# Reshaping a nanobody against a PAAR domain

Our target comes from a PAAR domain-containing protein of Aquitalea: MSRYAIRQHDSLTGGGEVLDVIPDGPVVEGIGLSFVGGKAKCFRCGQVGTIVADGPRGSVGGLNGYTVALNNDLVMCHCPVPPRLLHSSTAWQVD

Our starting binder is this nanobody: EVQLVESGGGLVQPGGSLRLSCAASGYTFSSNFMGWYRQAPGKGREFVAAILNDGITHYADSVKGRFTISRDNSKNTVYLQMNSLRAEDTAVYYCAALNLRIFIWGYWGQGTQVTVSS

Modelled complex:
Amino acid sequence: MSRYAIRQHDSLTGGGEVLDVIPDGPVVEGIGLSFVGGKAKCFRCGQVGTIVADGPRGSVGGLNGYTVALNNDLVMCHCPVPPRLLHSSTAWQVD
Amino acid sequence: EVQLVESGGGLVQPGGSLRLSCAASGYTFSSNFMGWYRQAPGKGREFVAAILNDGITHYADSVKGRFTISRDNSKNTVYLQMNSLRAEDTAVYYCAALNLRIFIWGYWGQGTQVTVSS
């Protein structure tokens, strides 16, 4: 399954919003990319959680010391089943 | 360097229980997220459970209510209590530790086999 980069404002399973972007980082279709270790708001539990990498992510050079967040990465909020990130753009694909 | 050693796997009948242990050494256990992943034959490694440094727990939907992750910081050990086991739980189970600087699962054990079969 293809992996796609996550942008600010992308959603979570069960509802939510990615908050953080890579400082001075890449922009895809006008919106900055987010990163593993960044924050996302979960609408199910109401808490801000941390993006944690999950699954294969290919080899991409460092982006100012940040790792690009990808669809299906985990959000460690307060939900017993952590939500996963949902991409909205397919313009930056990782295989 | 960091070492994670799993134990407690084995053969069990459907509906049975097993408790997996993961002993950690070579790093600061209490400040890290710990987790369990599993890999069934012909499949990728999949998330099972995590316990955060503040004690918050997370589970894959497929195991919620049947599996319980816990930790004993005095023993540098994380546990996975597996109840109501099903054939679909058959896999090699891996202990993992999150690298909190980059939030990637950077440390892995060798795995312990769990087989659920009548």

I number each chain sequentially, without an antibody scheme. Every structure and outcome here is a computed prediction, untested by experiment.

Think of the site as neighboring patches. The binder's CDR3 covers the largely nonpolar target residues V36, G37, T50, V52 and A53. Its CDR2 lies along the target's M76 to P82, mostly a loop with backbone open to hydrogen bonding. The framework joins in, with binder Y37 bonding to target D54 and binder F47 resting on target L74 and P82.

Every mutation is in the binder, and each mutant is built on, and compared with, the best design so far.

## H58→K, I104→A, W105→F and G106→S

If these four mutations are introduced, the predicted verdict for binding is severe impairment. Originally, binder H58 hydrogen-bonds to the backbone of target C77 and C79, while binder I104 and W105 hold target A53. The mutant has no reliable placement, and I cannot single out a culprit.

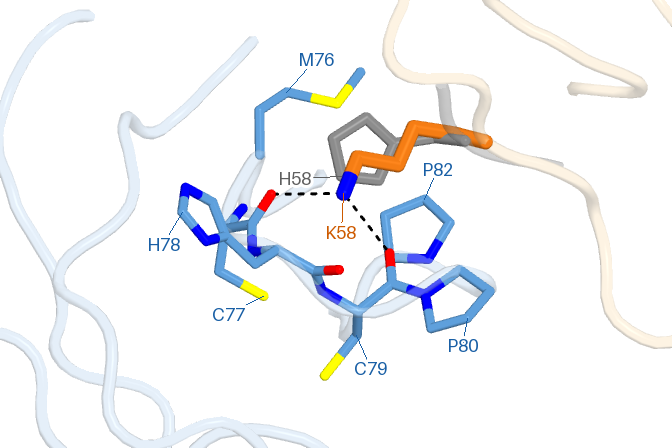
H58→K near target M76 to P80 and P82, with the old side chain gray, the new one orange and target residues blue. The close-ups each come from a single predicted structure, whose polar contacts are dashed; some don't hold up in repeat predictions, and the text doesn't count them.

## W105→F

If W105→F is made alone, the binder is expected to bind worse. Phenylalanine still meets target V52, but lacks the ring NH to bond with the backbone of target A53. Binder Y37, D61 and L98 also lose packing, so in this setting the bond may help seat the nanobody.

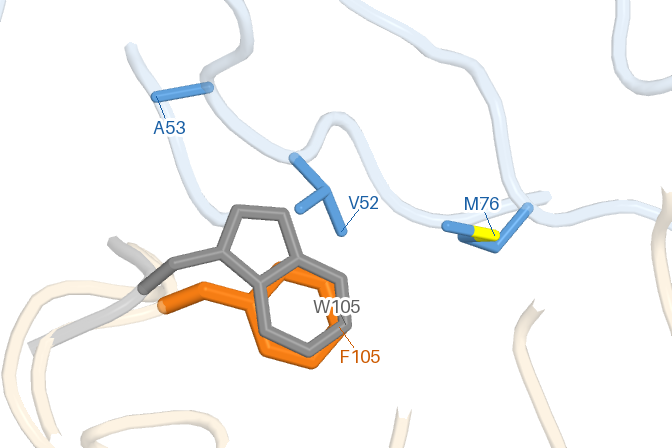
W105→F beside target V52, A53 and M76.

## I102→G

The way I read the prediction, I102→G is a loss for binding. Either residue only grazes target V36, so contacts don't explain it. Perhaps glycine makes CDR3 too flexible.

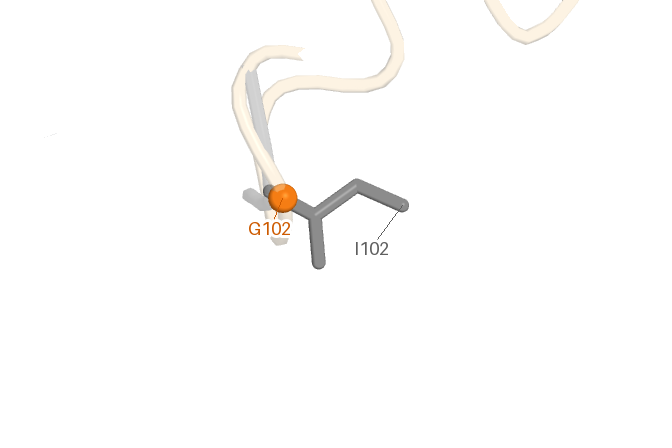
I102→G, with no target residue near enough to draw.

## A50→G

With A50→G, the computed affinity falls sharply. The alanine only brushes target M76, yet without it no convincing complex emerges. I suspect its methyl group supports the shape of CDR2.

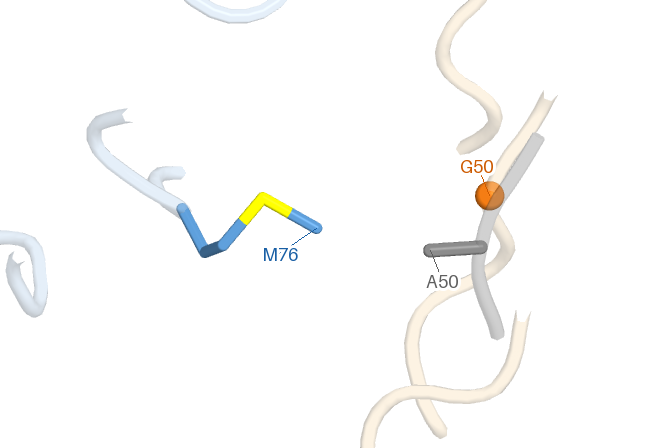
A50→G beside target M76.

## Y59→A

Once Y59→A is introduced, the modelled binding is neither much tighter nor much weaker. This position bonds to target P80 backbone to backbone, which alanine does too. Binder H58 and K64 shed some packing at no evident cost.

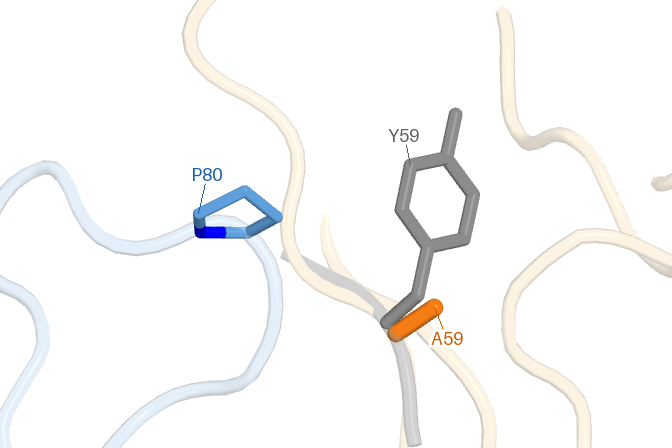
Y59→A next to target P80.

## A50→N, I56→F, T57→Y and F103→P

Introduce this set, and the predicted verdict is heavy impairment, with no dependable binding arrangement. Binder F103 normally covers target V36, G37 and T50, and its backbone bonds to target A53. Proline has neither an aromatic ring nor a backbone NH, making it one plausible cause.

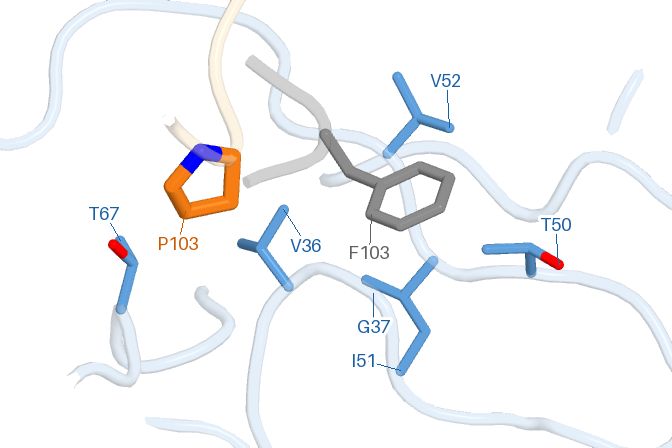
F103→P, overlaid on the earlier design's pose, near target V36, G37 and T50.

## L52→D, L98→A and I104→M

If these mutations are made, we expect much worse binding. The original binder side chains lie against target M76, V52 and A53, respectively, while the mutant's contacts are uncertain. Adding charge beside methionine and shortening a leucine both seem ill suited to this greasy surface.

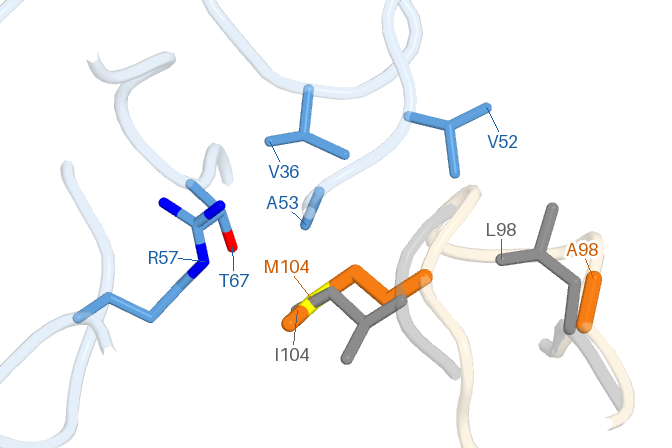
I104→M and L98→A near target V36, V52, A53 and T67.

## A50→L, H58→F, I102→Y and F103→Y

As I see it, this combination is a major predicted loss, leaving no trustworthy complex. Phenylalanine cannot reproduce binder H58's hydrogen bonds to the target loop. The larger side chains elsewhere could also crowd the interface.

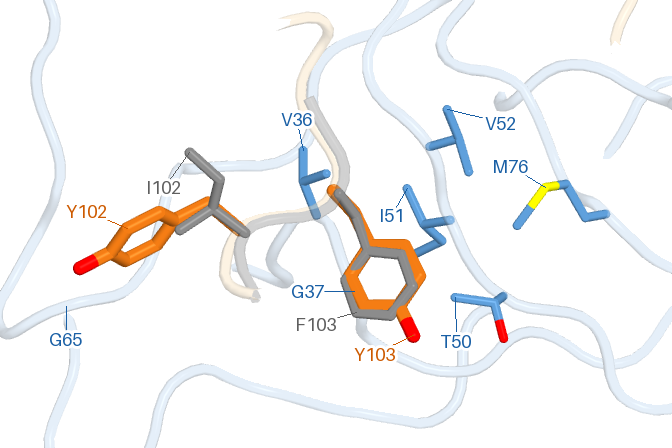
F103→Y and I102→Y near target V36, G37, T50 and V52.

## A50→T, L52→Y, T57→I and F103→L

With these four, predicted affinity drops steeply, and the binder's position becomes uncertain. Binder positions 50 and 52 grow beside target M76, while 103 loses the flat ring that covers target G37. Either change might spoil the fit.

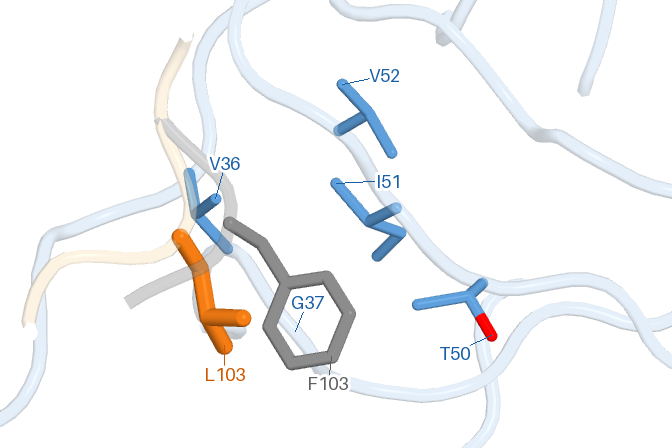
F103→L, superimposed on the earlier design's pose, near target V36, G37 and T50.

## I104→V

Once I104→V is in place, the nanobody is predicted to bind about as tightly. Valine keeps the contact with target A53 and gives up target T67, which suggests the latter is dispensable. The starting nanobody remains the best design so far.

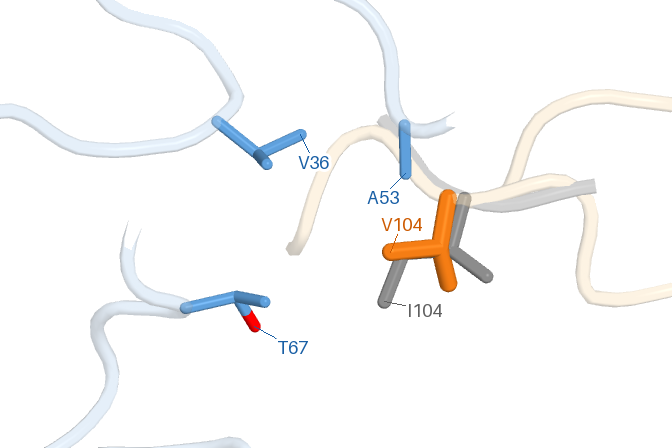
I104→V beside target V36, A53 and T67.

## I56→R

If I56→R is introduced, the computed verdict for binding is improvement. Isoleucine simply leans on target H78. Arginine keeps that packing and hydrogen-bonds to target H78 and the backbone of target C77, although binder H58 stops packing against that cysteine. Fuller engagement of the loop probably accounts for the gain, and we carry this mutation forward.

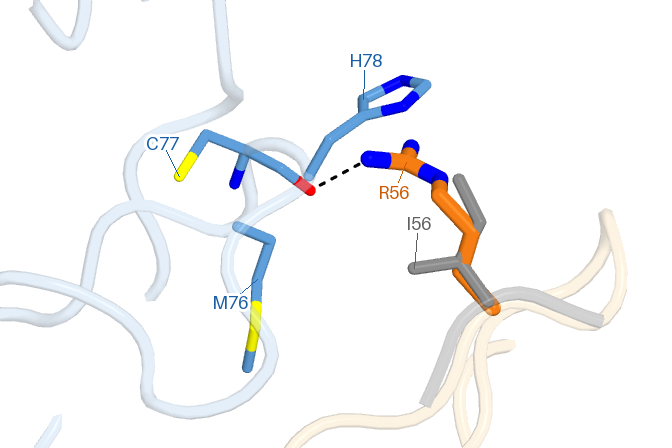
I56→R alongside target M76, C77 and H78.

## N53→P

Make N53→P, and the binder is expected to bind about equally well. Neither residue touches the target consistently. Binder A50 now settles against target M76, but without apparent benefit, so asparagine stays.

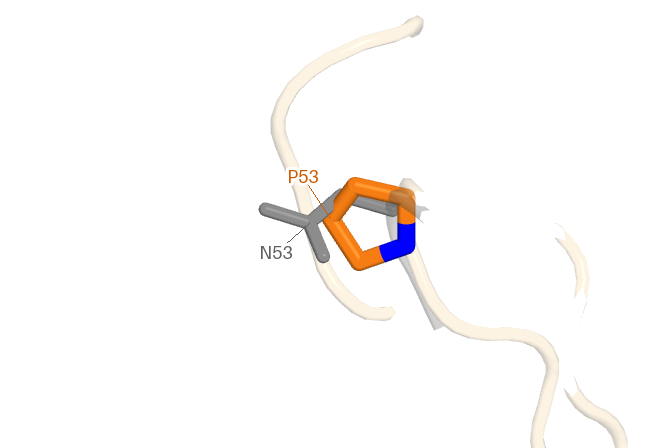
N53→P, with no target residue close enough to show.

## T57→A, H58→N, F103→S and W105→F

On my reading, these mutations are a large predicted loss. Binder H58, F103 and W105 each combine packing with hydrogen bonding to the target's backbone, and here all three shrink. No clear binding mode survives, perhaps because both patches are disturbed together.

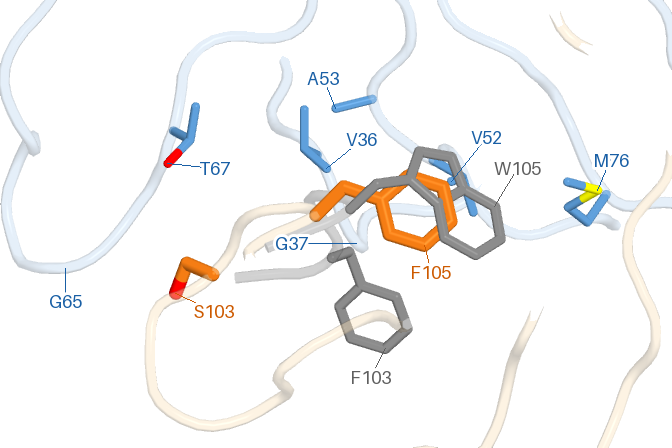
F103→S and W105→F, laid over the earlier design's pose, near target V36, G37, V52 and A53.

## I104→F

With I104→F, the modelled affinity plunges. Isoleucine fits against target A53 and T67, whereas the mutant cannot be placed with confidence. Since valine is tolerated, I infer that this spot suits a compact side chain and lacks room for a ring.

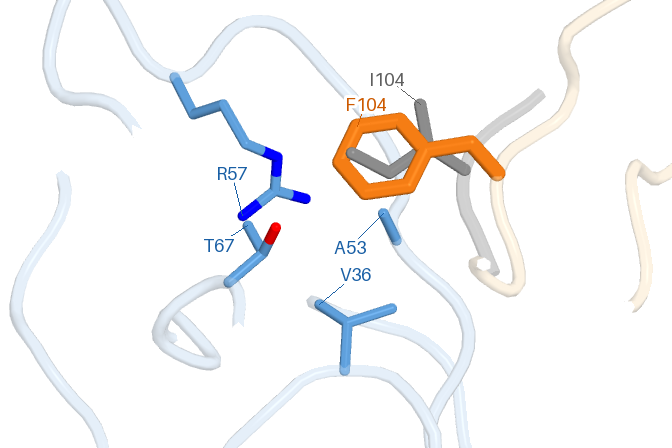
I104→F near target V36, A53, R57 and T67.

## Y59→F, F103→W and G106→D

Once these three are introduced, the nanobody becomes a tighter binder in the prediction. Binder F59 keeps the backbone bond to target P80, and binder D106 has no lasting target contact. Binder W103 meets the same target residues as before, while binder R56 loses its hydrogen bond to target H78.

The broader tryptophan ring may cover its patch better, but the contacts don't establish that, and no mutation is isolated. All three join the best design so far.

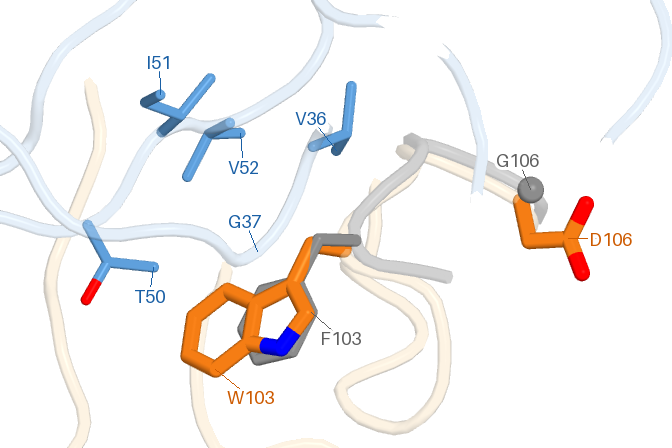
F103→W and G106→D, with target V36, G37, T50, I51 and V52.

## F33→I, R56→F, I102→S and W105→F

If this group is introduced, the predicted verdict is improvement. Binder F56 gives up the bond to target C77 but lies against target H78 and C79. Binder F105 loses the bond to target A53 but reaches target M76 as well as V52, and binder W103 now touches target V52 too. Binder positions 33 and 102 still make little or no contact.

Remember that W105→F alone is unfavorable in the starting design. Here, wider nonpolar packing may compensate, or the other mutations may outweigh its cost. We carry all four forward.

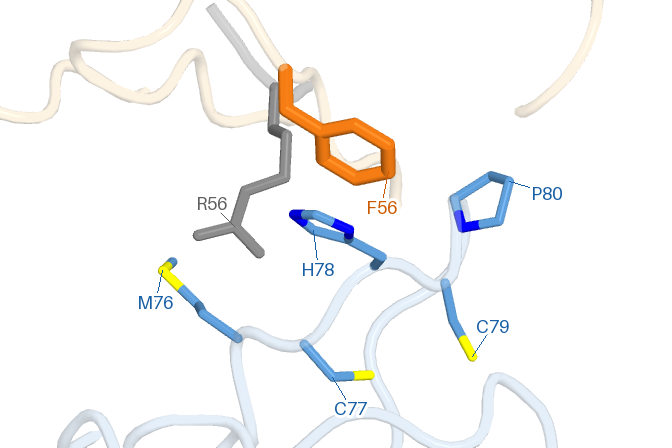
R56→F alongside target M76 to P80.

## L52→K, F59→S, I104→V and F105→S

If these changes are made, the binder is predicted to bind far worse, with no credible placement. Serine at 105 removes the ring against target V52 and M76, and lysine brings charge near that methionine. I suspect these more than the others, since binder positions 59 and 104 tolerate trimming in the starting design.

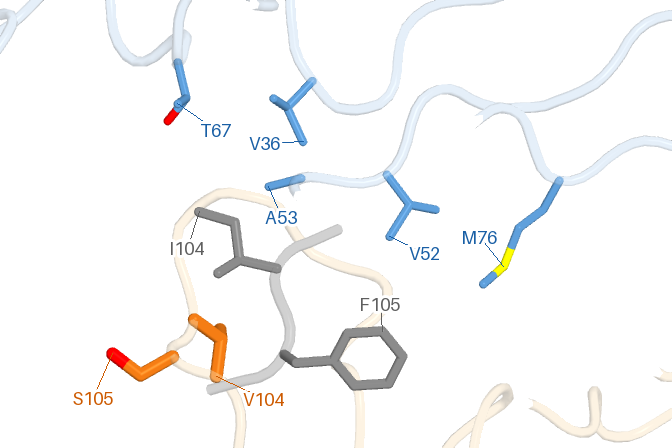
F105→S and I104→V, overlaid on the earlier design's pose, near target V52, A53, T67 and M76.

## L52→I, T57→N, S102→D and F105→P

The way I see it, this set is a severe loss for computed binding, and the new contacts are unclear. Binder L52, T57 and S102 only skim the target, whereas binder F105 sits against target V52 and M76. Proline removes that aromatic surface and may distort CDR3, though it need not act alone.

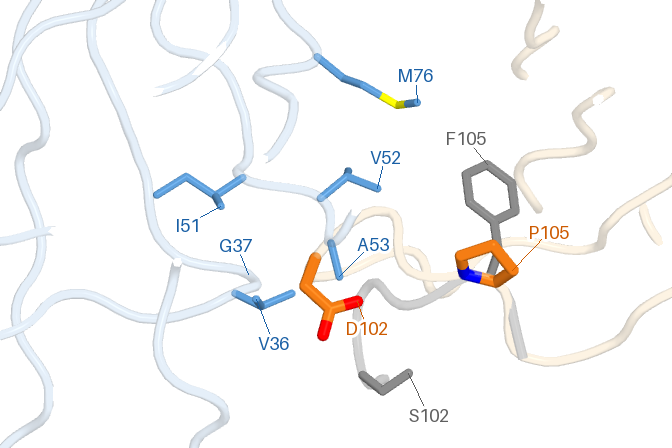
F105→P and S102→D, superimposed on the earlier design's pose, near target V36, V52, A53 and M76.

## S102→Y, W103→Q, I104→Y and F105→L

With these mutations, expected affinity falls a long way, and no reliable complex appears. Binder positions 103 and 105 lose the rings that meet target V52. Meanwhile, binder position 104 gains a ring beside target A53, where phenylalanine also fares badly. Any of these could contribute.

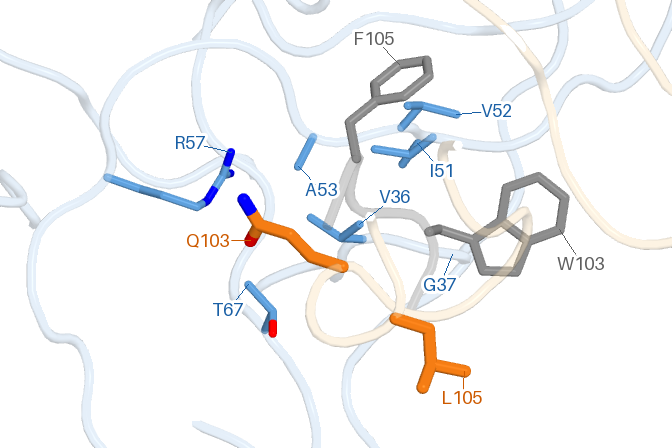
W103→Q and F105→L, laid over the earlier design's pose, near target V36, G37, V52 and A53.

## The resulting design and its lessons

The best design overall is: EVQLVESGGGLVQPGGSLRLSCAASGYTFSSNIMGWYRQAPGKGREFVAAILNDGFTHFADSVKGRFTISRDNSKNTVYLQMNSLRAEDTAVYYCAALNLRSWIFDYWGQGTQVTVSS

It carries F33→I, I56→F, Y59→F, I102→S, F103→W, W105→F and G106→D. It is predicted to bind far better than the start, through a confidently modelled interface.

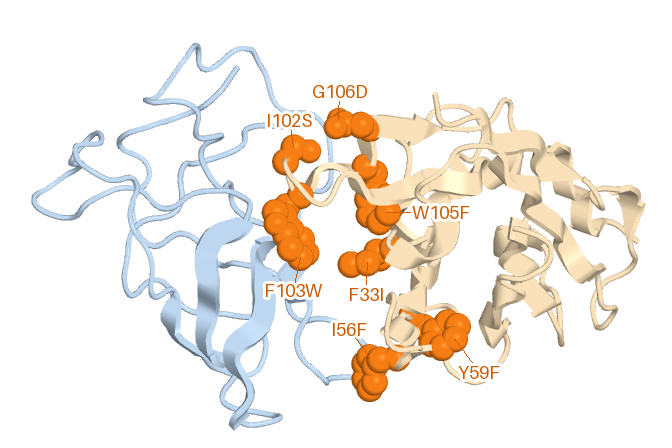
The final complex, with the target pale blue, the binder pale orange and side chains that differ from the start as orange spheres.

So what does this target want? In the binder's CDR3, the predictions favor aromatics at 103 and 105 over the patch around target V52, with a compact isoleucine or valine between them. The best pairing is W103 with F105, though each arrives alongside other mutations.

In CDR2, they favor keeping H58 bonded to the target's backbone, with arginine or, in the final combination, phenylalanine at 56 against target H78. Binder position 59 works through its backbone and accepts different side chains. Binder Y37, F47 and L98 remain as supporting contacts.

The predictions argue against glycine at binder positions 50 and 102, and against a ring at 104. Less certainly, because the evidence comes from combinations, they also discourage enlarging binder A50, putting charge at 52, replacing H58, or giving up the aromatics at 103 and 105.